# Designing a nanobody against 2-dehydro-3-deoxy-6-phosphogalactonate aldolase

A glutamate stands out from the alanines on either side of it in a helix of our target, 2-dehydro-3-deoxy-6-phosphogalactonate aldolase from Pseudomonadota. The site around it consists of helices and loops rich in small side chains. All structures and binding outcomes here are computed, not measured.

Target sequence: MSEHRHIIAILRGITPQETIAVCEALIEAGITMIEVPLNSPDALTSIALASSALSQRARIGAGTVLSKKQVRAVAEAGGTFIVSPDTNKAVIEETVEVGLGSYPGVFSPTDAFRAIRAGATGLKFFPAEVLGPKGIKAMKAVLPPEMPVYAVGGAAPNNFAELFAAGCTGFGLGSYLYKPGTEAEAVAERARAAVAAYDAGKTA

Starting nanobody: QLQLVESGGGLVQAGGSMRLSCAASGSFSIRLAGWHRQAPGKQRELVAAIYGDKTFYDDSVKGRFTISRDNTKNTVYLQMNSLKVEDTAVYYCARKVRIYRGEWYWGQGTQVTVSS

Modelled complex:
């Protein structure tokens, strides 16, 4: 699996028992970048299970990563990318050092350039609904054009086209896709809708 | 270069037992490893995994298969009891040995054939 849509599924609150079925539903629908927030129950176990079962078909990562020790723990569990809520130089640099993708949260040009200089793979514009399309476009005007930008917080299929027009590369989708206890079939239905909207917006 | 060598496969009658081994060159602690299988015409599927002190099993093998490790021999095992014809597959060992670069290492596979 060498081609991934720029859609990161955020599975906050998922348990190890739910992980394979939910991840398979996402993969079958076409979402192949999947992160488990570390404030989820037994999150490192979920990452280890998903990476063991599904690493040939998906990139498995972690969210809510707040320290260098957590970066190393995720890598040991088989995770391949790190999503963080903030712009923490130590977390970003450790992520790069262990060879993982780094997707830190940014909300200002200062945050964005700090993340870029530390070696970020892509930028999580968070919360995107507060920045809005105008805020995103303004930030994009001063950033390197090749730097991937992901809208996170309030992104859903009905606004992908607007967010693409503002300059986003992709999206992080949390509660739109998954809340604790969501059945895998329901995840699949919402994932298919997101993939359809993503594909339609990319061609526009 | 890390190499994984599976051994212990072969032909066995239904109801029988078999133990697979997966040895690695070098001296690395085994933190994350798994056994996968691929039956003819099917996708490769996870059968069992070990992560730290925790183990995980596919429902189809739970209670019959046991994954374990011996760090002094740098080896991961799969003990397979009460074998069924449906367990017939090529079995692959996979391991995460280093944290750098995030890559899984795979063995070449060993055939397990369960006859009725």
């Amino acid at each position: 699996m060498s081609e991934h849509r720029h859609i990161i599924a955020i599975l906050r609150g998922i348990t190890p028992q739910e992980t394979i079925a939910v991840c398979e539903a996402l993969i079958e629908a076409g979402i192949t970048m999947i992160e488990v927030p570390l404030n989820s129950p037994d999150a490192l176990t979920s990452i280890a299970l998903a990476s063991s079962a599904l690493s040939q078909r998906a990139r498995i990562g972690a969210g809510t990563v707040l320290s260098k020790k957590q970066v190393r723990a995720v890598a040991e569990a088989g995770g391949t990318f790190i999503v963080s809520p903030d712009t923490n130089k130590a977390v970003i640099e450790e992520t790069v050092e262990v060879g993982l993708g780094s997707y830190p949260g940014v909300f200002s040009p200062t945050d964005a350039f700090r993340a870029i200089r530390a070696g970020a793979t892509g930028l999580k514009f968070f919360p995107a609904e507060v920045l809005g399309p105008k805020g995103i476009k303004a930030m994009k005007a001063v950033l390197p054009p090749e730097m991937p930008v992901y809208a996170v917080g309030g992104a859903a299929p009905n606004n992908f086209a607007e967010l693409f027009a503002a300059g986003c590369t992709g999206f992080g989708l949390g509660s739109y896709l998954y809340k604790p206890g969501t059945e895998a079939e329901a995840v699949a239905e919402r994932a298919r809708a997101a993939v359809a909207a993503y594909d339609a917006g990319k061609t526009a | 270069q890390l190499q994984l060598v599976e051994s212990g496969g072969g032909l066995v009658q239904a109801g029988g037992s078999m133990r697979l081994s997966c040895a690695a060159s070098g001296s690395f602690s085994i933190r994350l490893a798994g056994w996968h299988r691929q039956a003819p015409g099917k996708q490769r599927e996870l059968v069992a995994a070990i992560y730290g002190d925790k183990t995980f099993y596919d429902d189809s093998v739970k209670g019959r298969f046991t994954i374990s490790r011996d760090n002094t021999k740098n080896t991961v095992y799969l003990q397979m009891n009460s074998l069924k014809v449906e367990d017939t597959a090529v079995y692959y060992c996979a391991r995460k040995v280093r944290i750098y670069r995030g890559e899984w290492y795979w063995g070449q596979g060993t055939q397990v054939t369960v006859s009725s």

Numbering runs sequentially along each chain, without an antibody scheme. That glutamate, target Glu76, initially forms a salt bridge with binder Arg31 in CDR1. CDR2 lies against the target helix bearing Leu44, Thr45, Ala48 and Leu49, framework residues meet target Ser52 and Gln56, and CDR3 reaches target Gly78 and Val98. Each candidate is made from the baseline, the best design so far, and compared with it.

Candidate 1. Changing tyrosine 51 to phenylalanine in CDR2 and tyrosine 100 to histidine in CDR3 is predicted to improve binding. Without its hydroxyl, the ring at 51 still covers target Leu44, Thr45, Ala48 and Ala77, a largely nonpolar patch. Binder Tyr100 only grazes target Glu97 and Val98, whereas histidine hydrogen-bonds to the backbone of the first and rests against the second. Either substitution could explain the gain, and both enter the baseline.

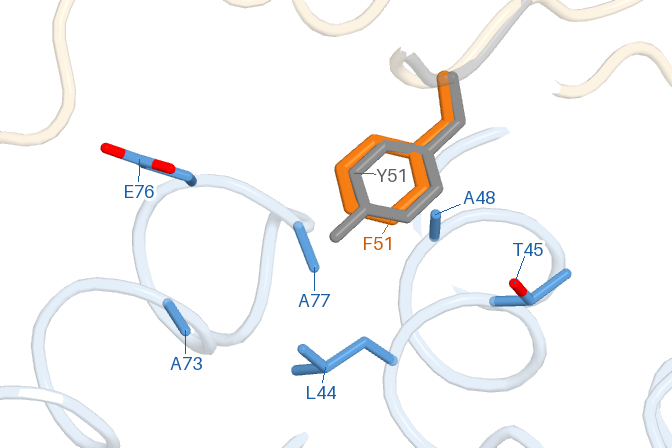
Tyrosine 51 to phenylalanine, with the old side chain gray, the new one orange and target residues, including Leu44, Thr45, Ala48 and Ala77, blue. Only one of the repeated predictions is pictured each time, with dashes for its possible hydrogen bonds; the text follows the consensus of the predictions, so the two can differ.

Candidate 2. With leucine 32 to proline in CDR1, plus histidine 100 to glutamate and arginine 101 to glycine in CDR3, computed binding goes down sharply. In the baseline, binder Leu32 sits against target Ala77, and binder Arg101 shares a backbone hydrogen bond with target Val98. The candidate cannot be placed reliably, so contacts do not identify the cause.

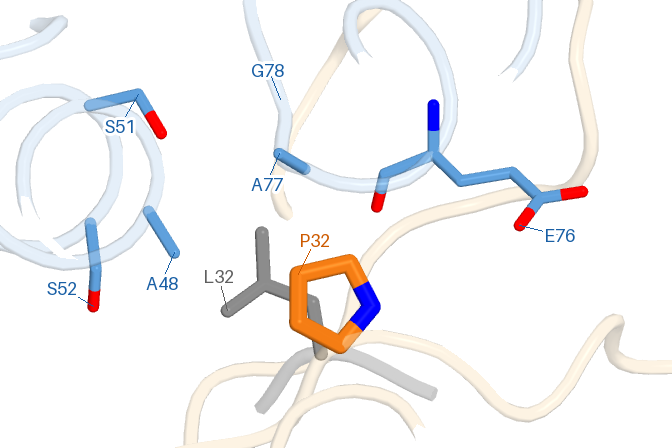
Leucine 32 to proline, near target Ala48, Glu76 and Ala77.

Candidate 3. Two CDR1 substitutions, arginine 31 to asparagine and leucine 32 to phenylalanine, are predicted to impair binding severely. Binder Arg31 only brushes target Glu76 in this baseline, and asparagine makes no lasting contact. Phenylalanine reaches target Ala48 and Glu76 as well as Ala77, so touching more is not enough. The ring may be too bulky here, though its effect is not isolated.

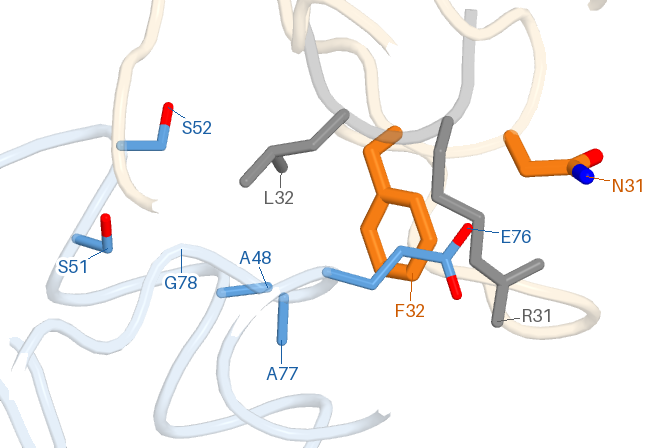
Leucine 32 to phenylalanine and arginine 31 to asparagine, with target Ala48, Glu76 and Ala77.

Candidate 4. Computed binding falls steeply with leucine 32 to histidine, lysine 54 to aspartate and arginine 101 to isoleucine. No dependable pose emerges. Binder Lys54, in CDR2, normally forms a salt bridge with target Asp42 and a hydrogen bond with target Thr45. Aspartate would bring like charges together, one plausible cause among three changes.

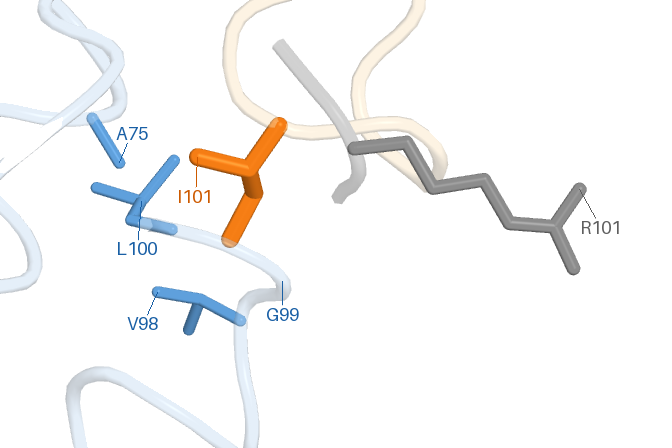
Arginine 101 to isoleucine, laid onto the earlier design's pose beside target Val98, Gly99 and Leu100.

Candidate 5. Phenylalanine 56 to tyrosine in CDR2, with isoleucine 99 to asparagine in CDR3, is predicted to impair binding. Tyrosine keeps the contact with target Leu49 and adds Ile20. Asparagine, however, gives up isoleucine's packing against target Ala75 and Glu76, and binder Trp106 leaves target Gln56. Those losses may outweigh the addition.

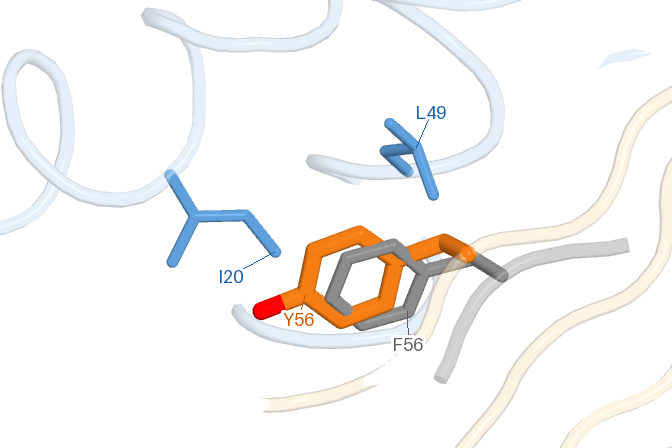
Phenylalanine 56 to tyrosine, beside target Ile20 and Leu49.

Candidate 6. Reverting phenylalanine 51 to tyrosine while changing tryptophan 104 to aspartate sends computed binding far down. The ring at 51 keeps its neighbors. In CDR3, aspartate preserves the hydrogen bond to target Ser55 but loses tryptophan's packing across target Ser51, Ser52 and Ser55. Small serines leave room for a broad ring, so removing it probably adds to any cost of the reversion.

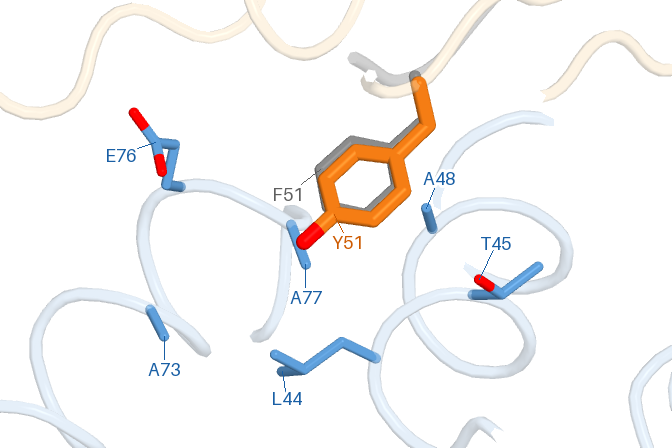
Phenylalanine 51 to tyrosine, among target Leu44, Thr45, Ala48 and Ala77.

Candidate 7. Together, arginine 31 to serine, phenylalanine 51 to leucine and arginine 101 to isoleucine are predicted to impair binding greatly. Serine gains a hydrogen bond to the backbone of target Glu76, but leucine retains only target Ala77 from the patch the ring covers. Isoleucine lies against target Gly99 and Leu100, without the backbone bond to Val98. Both losses plausibly contribute.

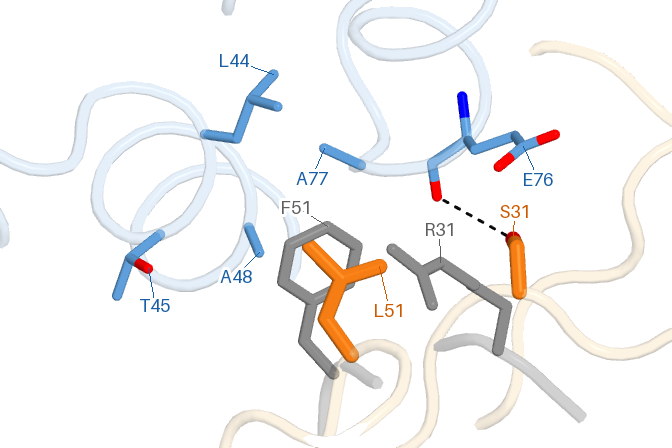
Phenylalanine 51 to leucine and arginine 31 to serine, with target Leu44, Ala48, Glu76 and Ala77.

Candidate 8. Computed binding drops heavily with phenylalanine 56 to leucine and histidine 100 to methionine. Leucine still meets target Leu49 and also touches Thr45, so its contacts show no obvious defect. Methionine rests on target Glu97 and Val98 but cannot donate histidine's hydrogen bond, which may account for part of the drop.

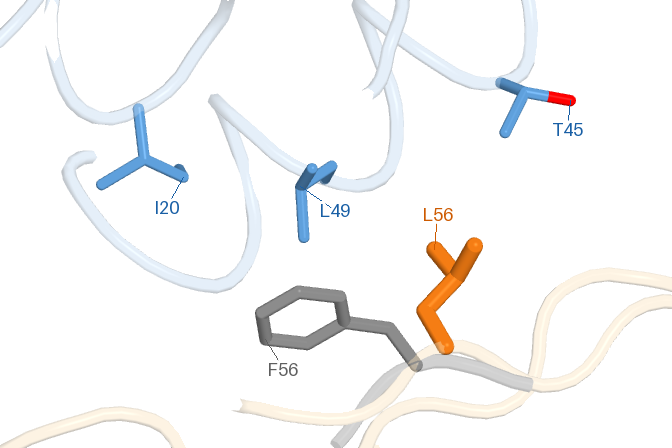
Phenylalanine 56 to leucine, near target Ile20, Thr45 and Leu49.

Candidate 9. The CDR3 pair lysine 96 to tyrosine and tryptophan 104 to histidine is predicted to impair binding. Tyrosine loses lysine's contact with target Gly78, and both new rings merely skim the target serines that tryptophan covers. A new hydrogen bond from binder Ser29 to target Glu76 apparently fails to offset the looser fit.

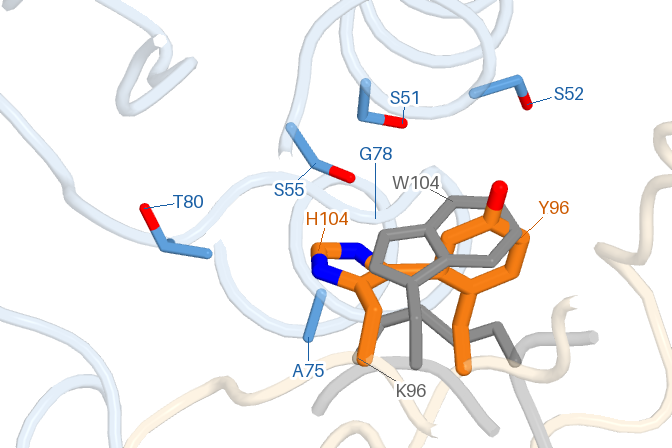
Tryptophan 104 to histidine and lysine 96 to tyrosine, with target Ser51, Ser52, Ser55 and Gly78.

Candidate 10. Arginine 31 to lysine, alanine 49 to leucine and glycine 102 to methionine, one in each CDR, leave computed binding essentially unchanged. All three original residues touch the target only lightly. Lysine now forms a salt bridge with target Glu76, leucine meets target Ala48, Leu49 and Ser52, and methionine meets target Ala75 and Glu76. Binder Trp106 loses target Gln56, but the contacts do not really explain the lack of gain. The baseline stays.

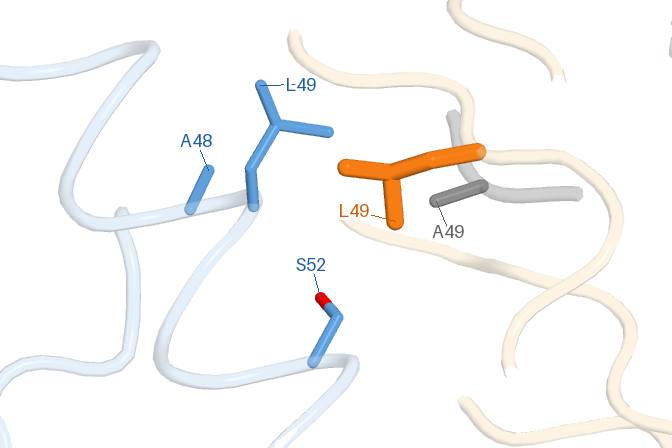
Binder alanine 49 to leucine, facing target Ala48, Leu49 and Ser52.

Candidate 11. With phenylalanine 51 to glutamine and histidine 100 to tyrosine, computed binding goes down by a wide margin. There is no trustworthy pose to inspect. Since the starting nanobody docks with Tyr100, suspicion falls mainly on glutamine, a flexible polar group replacing a ring on a nonpolar patch.

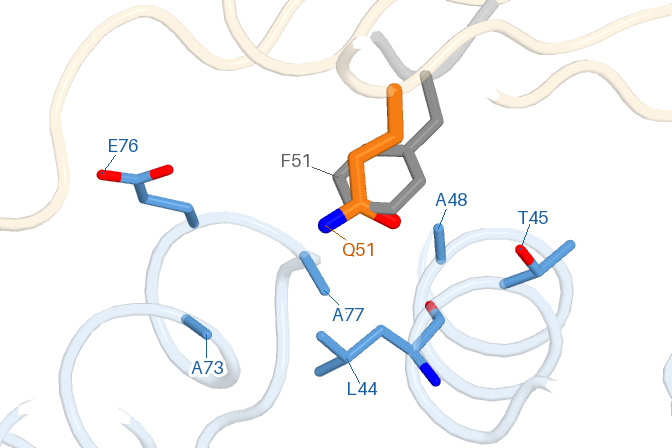
Phenylalanine 51 to glutamine, with target Leu44, Thr45, Ala48 and Ala77.

Candidate 12. Arginine 31 to tryptophan and arginine 101 to lysine are predicted to impair binding strongly. Tryptophan makes fuller contact with target Glu76. Lysine conserves the charge and touches target Gly99, yet the backbone bond to target Val98 disappears. Loop position may therefore matter more than charge, although the tryptophan could also be responsible.

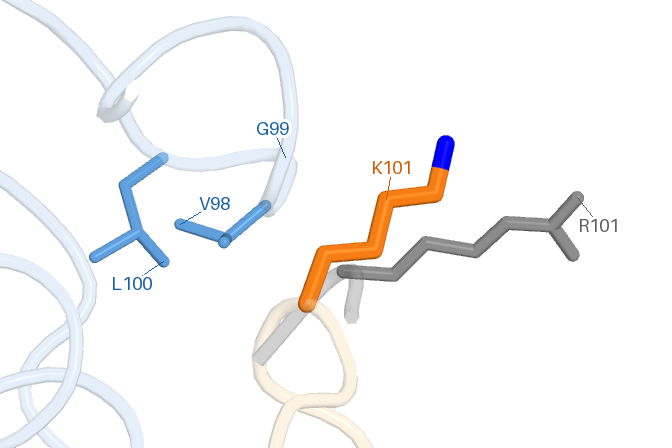
Arginine 101 to lysine, beside target Val98, Gly99 and Leu100.

Candidate 13. With lysine 96 to leucine, arginine 101 to glycine and glycine 102 to proline, computed binding goes up. Leucine keeps the contact with target Gly78, and glycine keeps the backbone bond to target Val98, which evidently needs no side chain. Where binder Gly102 only grazes target Thr80 and Leu100, proline nestles against target Ala75, Gly78 and Leu100, perhaps also stiffening CDR3. Binder Trp104 gains hydrogen bonding to target Ser51. Credit cannot be divided, and all three substitutions enter the baseline.

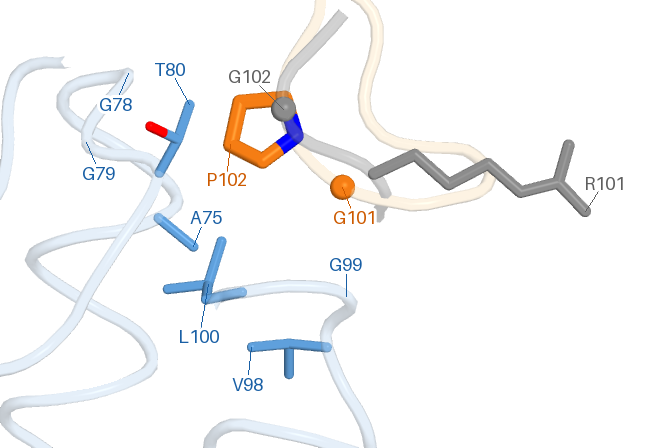
Glycine 102 to proline and arginine 101 to glycine, with target Ala75, Gly78, Val98 and Leu100.

Candidate 14. Changing leucine 32 to valine and phenylalanine 56 to valine is predicted to impair binding severely. Binder Leu32 fits against target Ala48 and Ala77, whereas valine hardly reaches the surface. Binder Val56 keeps target Leu49 but loses Thr45. In the framework, Leu46 leaves target Ser52 as His36 gains a hydrogen bond to it. The valines are probably too short to fill these spaces.

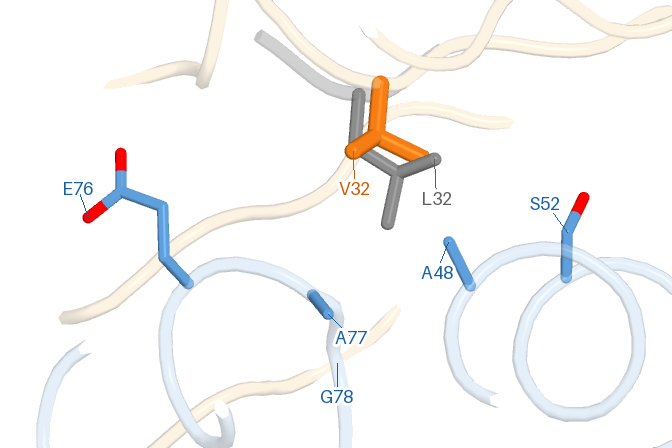
Leucine 32 to valine, near target Ala48, Glu76 and Ala77.

Candidate 15. Leucine 32 to proline with valine 97 to alanine takes computed binding down sharply. Proline makes only glancing contact with target Glu76 and Ala77, while binder Phe51 trades target Leu44 and Ala77 for Leu49, suggesting that leucine helps seat the ring. A new salt bridge from binder Arg98 to target Glu76 does not compensate. Neither residue at CDR3 position 97 holds a target contact, though an indirect effect remains possible.

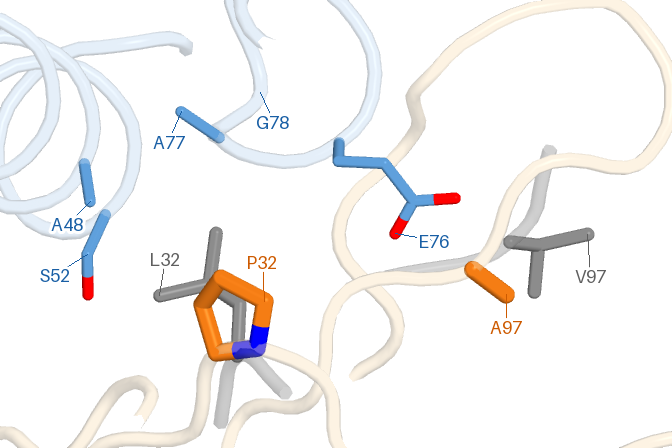
Leucine 32 to proline and valine 97 to alanine, with target Ala48, Glu76 and Ala77.

The best design overall is candidate 13, predicted to bind better than the start and with a confidently modelled interface. It carries tyrosine 51 to phenylalanine, lysine 96 to leucine, tyrosine 100 to histidine, arginine 101 to glycine and glycine 102 to proline.

Final nanobody: QLQLVESGGGLVQAGGSMRLSCAASGSFSIRLAGWHRQAPGKQRELVAAIFGDKTFYDDSVKGRFTISRDNTKNTVYLQMNSLKVEDTAVYYCARLVRIHGPEWYWGQGTQVTVSS

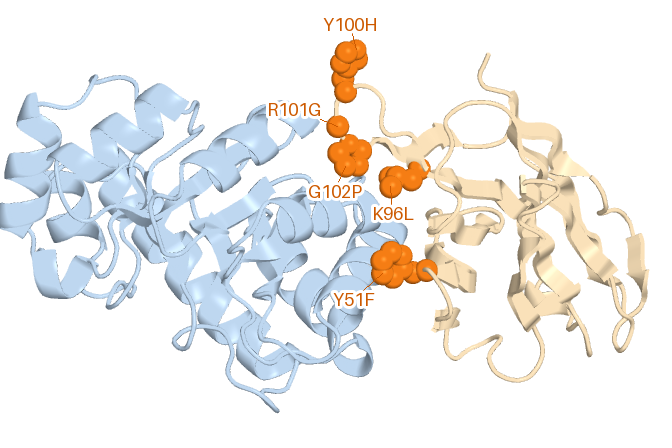
The final complex, with the target pale blue, the binder pale orange and side chains that differ from the start as orange spheres.

Since every candidate combines substitutions, preferences at single positions are inferences. The predictions favor nonpolar side chains that closely cover the target's helices: binder Leu32 and Phe51 over target Ala48 and Ala77, binder Phe56 on target Leu49, and binder Trp104 across target Ser51 and Ser52. In CDR3 they favor Leu96, His100, Gly101 and Pro102 together, with the backbone bond to target Val98 intact. They are consistent with keeping positive binder Lys54 opposite target Asp42, while extra contacts with target Glu76 bring no evident gain. They argue against shrinking or enlarging binder Leu32, replacing the interface aromatics with smaller or polar groups, and trading close packing for scattered polar contacts.